# Mutations in a helical minibinder against a Prochlorococcus DUF1499 protein

The binder covers a surface of the Prochlorococcus DUF1499 domain-containing protein made of a hydrophobic N-terminal helix, a strand-and-loop segment bearing two phenylalanines, and a second loop leading into a helix. The binder itself has 93 residues and three helices.

Target sequence: MKRLAYSLIPCLLITLITIHSDPAMAFSGERSLSECAVDTNCVLVEWEVSEVKQSYEDLLGIASQLPRTKVLEQTNNYWHAVVRSLVFRFPDDLEILQIPNEKVIQVRSASRVGVSDLGVNKKRVDSLYSQM

Starting binder: SPEMARIQQRLRDLDKKLKKFRAQVKNSKKVSEADKQALFAAIDKYLEKLADFLDANPELTPDDEADANQVIDVAEKAKRELQAVFAALEAAN

Predicted structure:
């Protein structure tokens, strides 16, 4: 118990007080978005679409209008923003990738704070899907 | 607005809980000063953002109220997790 308690404290405290950074998580030509390390504050989905380029552009228009959103990167295939919550301004990374050859769009929404999001990221992704 | 009034009440309640927890950490004789400072940094970040929001006193829509409630629930869970960490630290000594 002592060693477990000592090991957990730095990780949990780093998570709760982590300075927001806009790391260049450079999307260096990877074929897919990163898997979620944990599912308590991260959602990754893949949507099959018939008109992938048009769907991607439409989705970017919707996602860019989310409240408290700052776009960090946008290319023809990849879009990345930070979405911040009301009150505490918790930072979430929202990423959208089109893969035209497979006719899919991937969407990833993940909290930068490691605490459980209580469904916030899933609700956001589901809402984006419903508006597409 | 009734939406903001309800959120203000929840935030004032959370403020009291965070300050009470902070005092418990400060008064502990079983937790190192370094660990106390880390816990203070975490607690104080929440208190600062909470105070900033209350000072701004924005008007909220019903959708904003729902979002704010969800975020307050996340913050309360984070507080409970910090409390569990503090309890484990005290039990270790």
């Amino acid at each position: 118990m002592k060693r477990l308690a000592y090991s957990l404290i730095p990780c949990l405290l780093i998570t709760l007080i982590t300075i927001h950074s806009d790391p260049a998580m450079a999307f260096s030509g990877e074929r897919s978005l990163s898997e979620c390390a944990v599912d308590t504050n991260c959602v990754l989905v893949e949507w099959e679409v018939s008109e992938v380029k048009q769907s991607y552009e439409d989705l970017l228009g919707i996602a860019s209008q989310l409240p408290r959103t700052k776009v960090l990167e946008q290319t023809n295939n990849y879009w990345h923003a930070v979405v911040r919550s009301l009150v505490f301004r918790f930072p979430d990374d929202l990423e959208i990738l089109q893969i035209p050859n497979e006719k899919v769009i991937q969407v990833r929404s993940a909290s930068r704070v490691g605490v459980s999001d209580l469904g916030v990221n899933k609700k956001r992704v589901d809402s984006l899907y419903s508006q597409m | 607005s009734p939406e903001m009034a309800r959120i203000q009440q929840r935030l004032r309640d959370l403020d009291k809980k965070l300050k009470k927890f902070r005092a418990q950490v400060k008064n502990s004789k079983k937790v190192s000063e370094a660990d106390k400072q880390a816990l203070f940094a975490a607690i104080d970040k929440y208190l600062e953002k909470l105070a900033d929001f209350l000072d701004a006193n924005p008007e909220l829509t019903p959708d904003d109220e729902a979002d704010a409630n969800q975020v307050i629930d996340v913050a309360e869970k984070a507080k409970r997790e910090l409390q569990a960490v503090f309890a484990a630290l005290e039990a270790a000594n």

All structures and outcomes here are computed from models of the interface, not measured.

Initially, binder residues L14, Y46, K49, L50, V71 and A75 surround target F88, and binder helix 3 continues past target L118 to the N-terminal helix. Each trial mutates the current lead, beginning with the starting binder.

## Trial 1: Y46R + D67L + L82S

Y46R + D67L + L82S is predicted to bind far more weakly. In the lead, Y46 rests against target F88 and F90, D67 pairs with target K123, and L82 meets target L16. The variant cannot be placed reliably, so lost hydrophobic packing and charge pairing are only plausible causes.

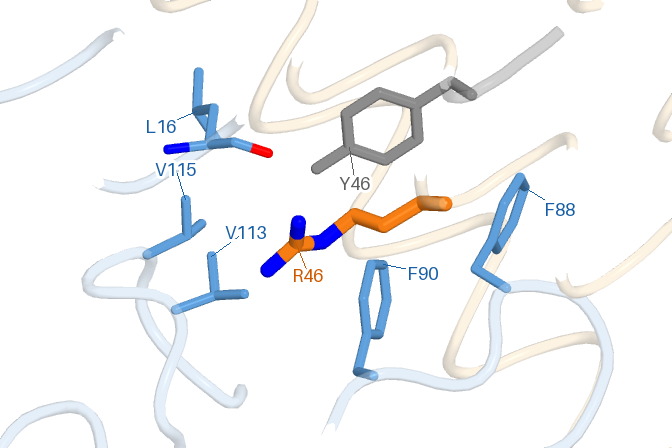
Y46R overlaid on the lead's pose, with the old side chain gray, the new one orange, and target residues including F88 and F90 blue. Dashes in these pictures mark polar contacts in a single prediction; the text follows the consensus of the predictions, so the two can differ.

## Trial 2: Y46M + A78W

Y46M + A78W is expected to reduce affinity. M46, in helix 2, keeps target F88 but loses F90. W78, in helix 3, reaches target L16, which alanine only grazed, while binder L82 loses that contact. Reduced coverage of target F90 may contribute.

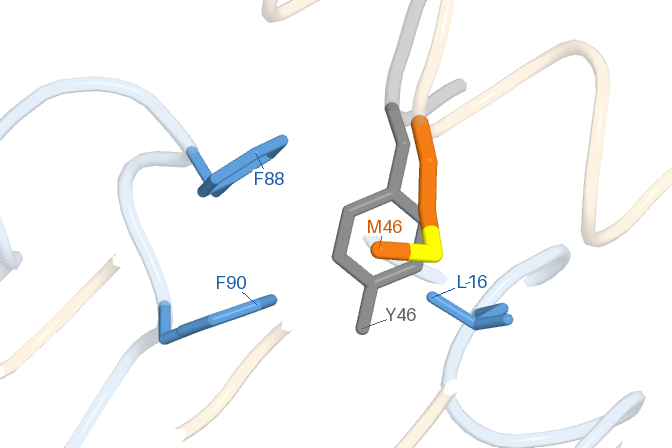
Y46M beside target L16, F88 and F90.

## Trial 3: F53L + Q70T + V74L

Predicted affinity falls sharply with F53L + Q70T + V74L. Beforehand, F53 touches target V87, Q70 hydrogen-bonds to the target L118 backbone, and V74 lies against target F90, D117 and L118. Threonine may be too short for that bond, but the variant's placement is too uncertain to tell.

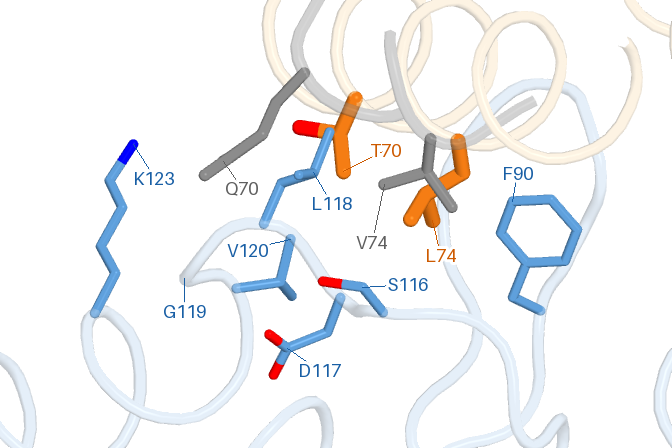
V74L and Q70T overlaid on the lead's pose near target F90, L118 and V120.

## Trial 4: V71L + D73L + A92E

The calculation strongly disfavors V71L + D73L + A92E, all in helix 3. In the lead, V71 sits against target S85, F88 and F90, D73 skims target L118, and A92 meets target K2. A larger residue at 71 might crowd its site, though no dependable model shows this.

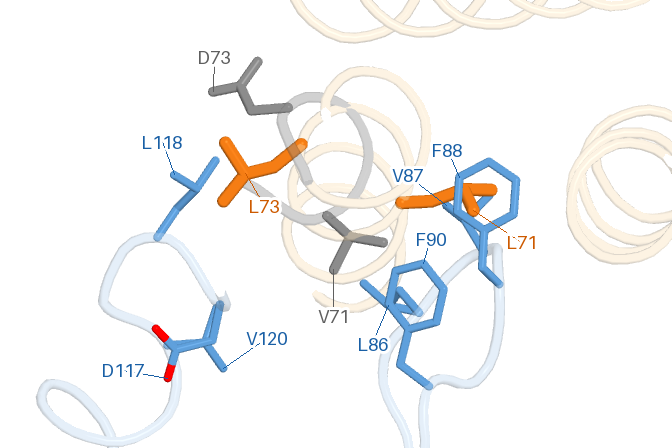
V71L and D73L overlaid on the lead's pose near target F88, F90 and L118.

## Trial 5: L14R + L50W + A88I

L14R + L50W + A88I is expected to hurt greatly. Both original leucines contact target F88, while A88 only brushes target A5. Added charge and bulk probably suit the ring's surroundings poorly, but the new contacts cannot be established.

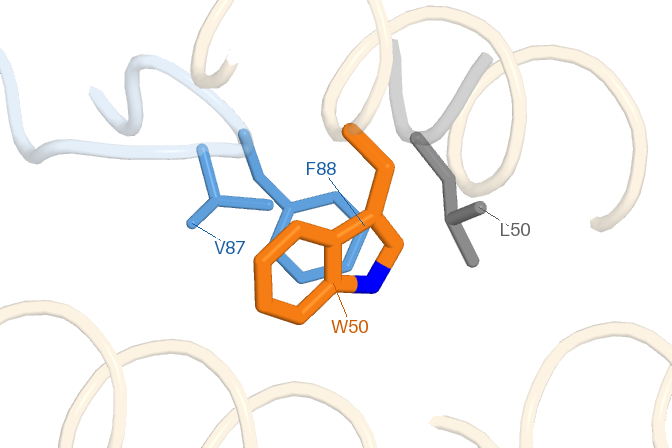
L50W overlaid on the lead's pose beside target V87 and F88.

## Trial 6: K45H + V71D + K77N

K45H + V71D + K77N is predicted to bind far more tightly and becomes the current lead. D71 retains valine's packing partners and adds hydrogen bonds to target S85 and the backbone of V87 and F88. A short carboxylate can accept bonds from several backbone NH groups in a loop, making D71 a likely contributor, although it is not tested alone.

H45 settles against target I19, and N77 keeps target L118 but leaves S116. Binder D67 switches its salt bridge from target K123 to R68.

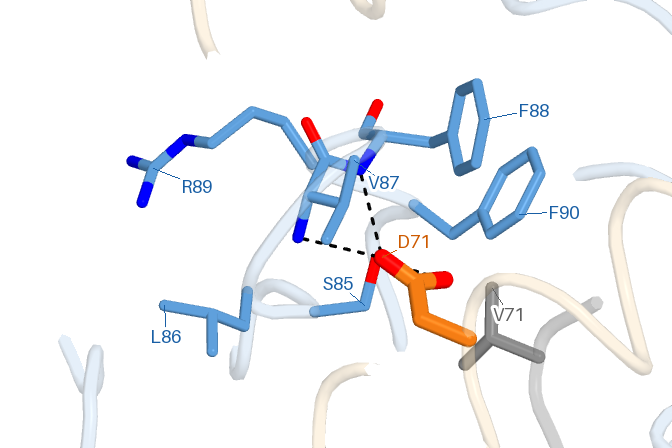
V71D with the target segment from S85 to F90.

## Trial 7: L50I + A78Y

Predicted affinity rises with L50I + A78Y, and both mutations join the current lead. I50 touches target F88, as leucine did. Whereas A78 had no consistent partner, Y78 lies against target F90, V113 and G114 and hydrogen-bonds to the V113 backbone. Its ring and hydroxyl appear suited to a site that is both aromatic and polar. Binder D71 and N77 also gain bonds to the backbone of target L86 and S116, respectively.

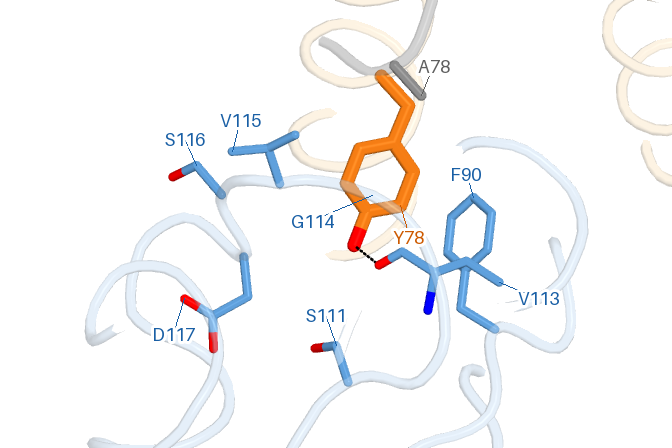
A78Y near target F90, V113 and G114.

## Trial 8: A75I + A88M

A75I + A88M is disfavored by the calculation. A75, in helix 3, touches target F88 and F90, but I75 keeps only F88. Binder L11 and L14 also lose target F88, and D71 loses target F90, suggesting that isoleucine disturbs a close fit. New contacts, including M88 with target I9, do not compensate.

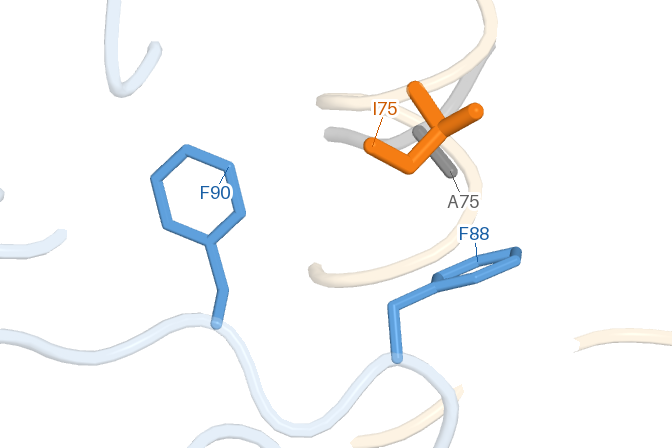
A75I beside target F88 and F90.

## Trial 9: K49G + Y78F

K49G + Y78F is expected to hurt. G49 gives up target F88 and may destabilize helix 2. Without the hydroxyl, F78 loses the bond to target V113; it also leaves target F90, resting on L16 and G114. Binder N77 loses its backbone bond to target S116. Either mutation could be responsible.

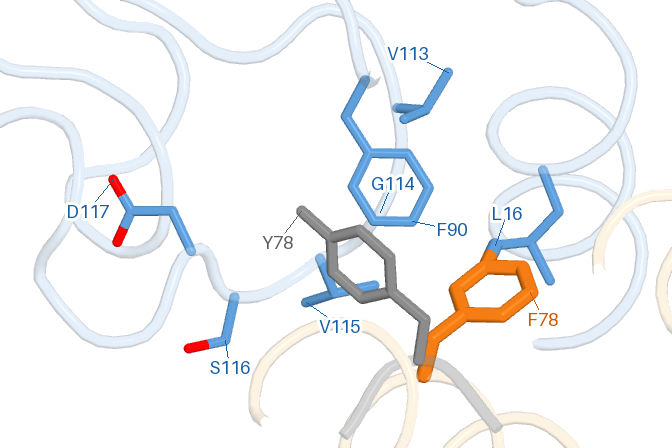
Y78F among target L16, F90, V113 and G114.

## Trial 10: A38Q + K49M + T61S

Predicted affinity is essentially unchanged by A38Q + K49M + T61S, so the lead stands. Q38 makes fuller contact with target L13, M49 meets target F88 as lysine did, and binder loop position 61 still has no regular partner. The charge at 49 seems dispensable.

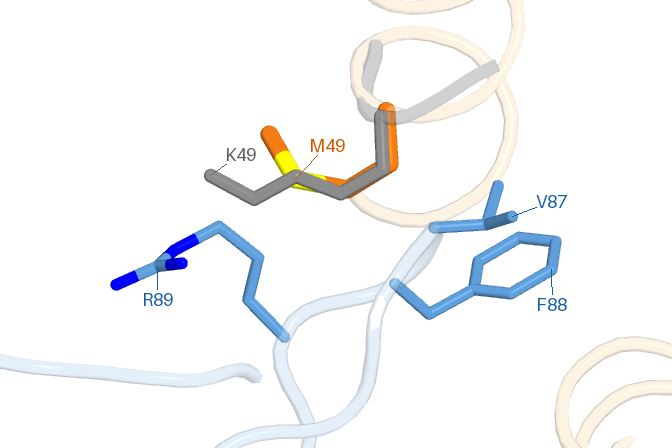
K49M near target V87, F88 and R89.

## Trial 11: K49G + I50K + D71L

K49G + I50K + D71L is expected to reduce affinity greatly. Binder positions 49 and 50 now scarcely reach target F88. L71 touches target S85 and L86, but its nonpolar side chain cannot make aspartate's hydrogen bonds. The variant probably suffers from losing both polar and hydrophobic contact with the same loop.

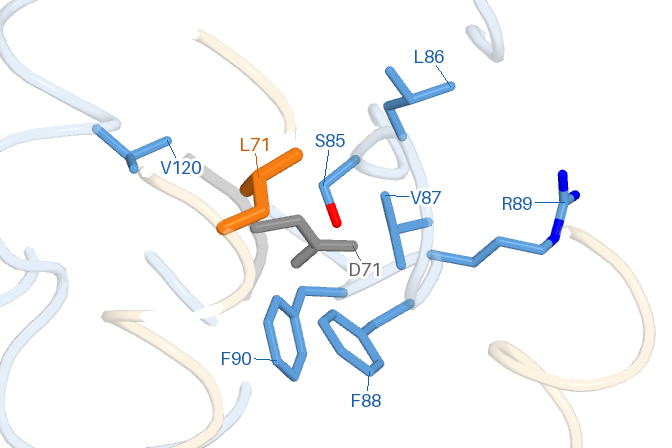
D71L with target S85 through F90.

## Trial 12: D35S + A38Q

The calculation is about neutral on D35S + A38Q, and neither is kept. In helix 2, S35 now grazes target L13, while Q38 contacts target L13 and I17, going beyond alanine's glancing touch. Extra contact here apparently adds little.

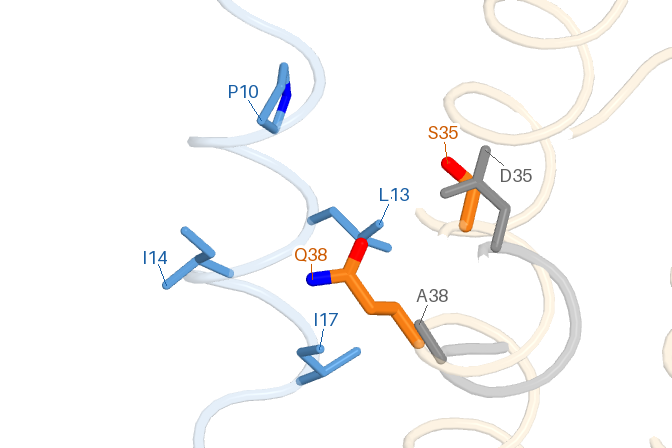
A38Q and D35S beside target L13, I14 and I17.

## Trial 13: Q8E + K49A

Q8E + K49A is predicted to bind about as well as the lead and is not carried forward. Position 8, in helix 1, has no lasting target contact in either form. A49 still reaches target F88, suggesting that a long side chain is unnecessary there.

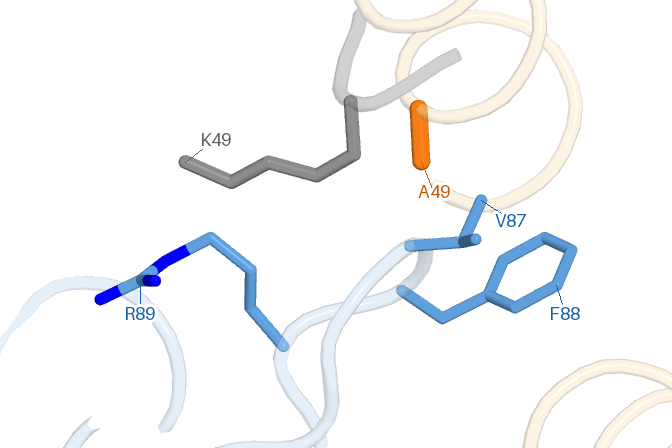
K49A near target V87, F88 and R89.

## Trial 14: A38K + N77K + Y78F

Predicted affinity falls with A38K + N77K + Y78F. K38 loses alanine's faint contact with the target helix. K77 touches target S116 and L118 without asparagine's backbone bond, and F78 retains only target G114. The missing hydrogen bonds are a plausible cause, consistent with trial 9, though neither trial isolates Y78F.

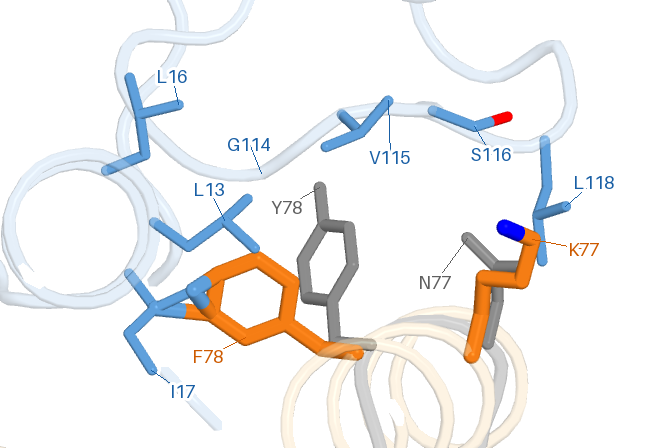
Y78F and N77K near target G114, S116 and L118.

## Trial 15: K49N + D55E

K49N + D55E is expected to make little difference, leaving the lead in place. N49 maintains contact with target F88, and binder position 55 remains unengaged. Binder H45 gains a bond to the target F88 backbone while D71 loses its bond to target L86, changes that may offset each other.

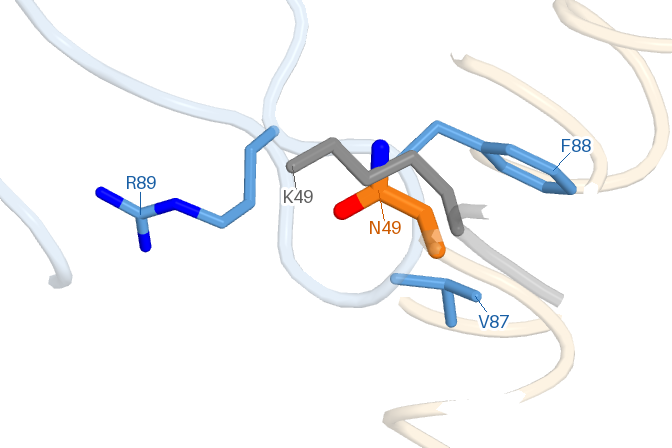
K49N beside target V87, F88 and R89.

## Trial 16: V74I + N77L

V74I + N77L is predicted to bind more weakly. I74 keeps target F90 and adds D117 and L118, but L77 cannot bond to the target S116 backbone. Binder Y78 picks up a bond there, while E81 loses its bond to target V115 and D71 its bond to target L86. Added packing seemingly fails to replace these polar contacts.

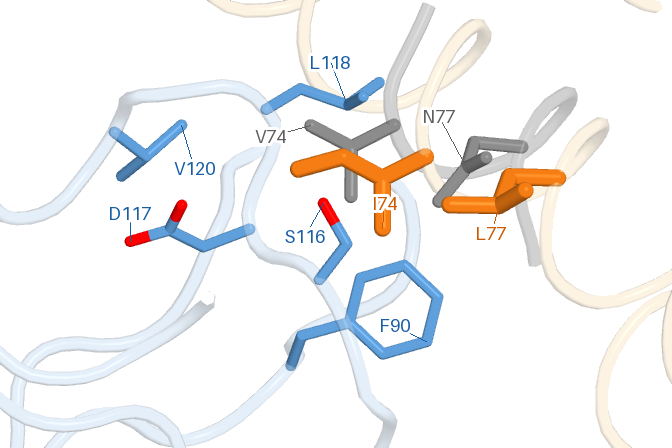
V74I and N77L near target F90, S116, D117 and L118.

## The design carrying K45H + L50I + V71D + K77N + A78Y

The best design overall is the lead from trial 7, which includes the trial 6 mutations. It is predicted to bind far more tightly than the start, with a confidently modelled interface.

Final binder: SPEMARIQQRLRDLDKKLKKFRAQVKNSKKVSEADKQALFAAIDHYLEKIADFLDANPELTPDDEADANQDIDVAENYKRELQAVFAALEAAN

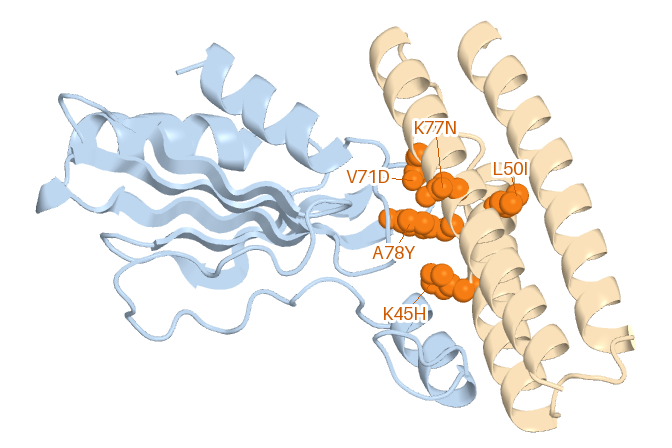
The whole final complex, with the target pale blue, the binder pale orange, and side chains that differ from the start as orange spheres.

The predictions favor a hydrophobic enclosure for target V87, F88 and F90, supplied by binder L11, L14, Y46, I50, F53, V74 and a small A75. They also favor side chains that hydrogen-bond to the backbone of the target's loops: aspartate at 71 for L86 through F88, asparagine at 77 for S116, tyrosine at 78 for V113, and glutamate at 81 for V115 and S116. Binder D67 adds a salt bridge to target R68. Because mutations come in groups, these individual preferences are inferences.

Binder position 49 tolerates methionine, alanine or asparagine, and the changes tried at 8, 35, 55 and 61 appear to matter little. The calculation disfavors variants with leucine at 71, added bulk at 75, phenylalanine at 78, lysine or leucine at 77, glycine at 49, a replaced Y46, or new positive charge beside target F88.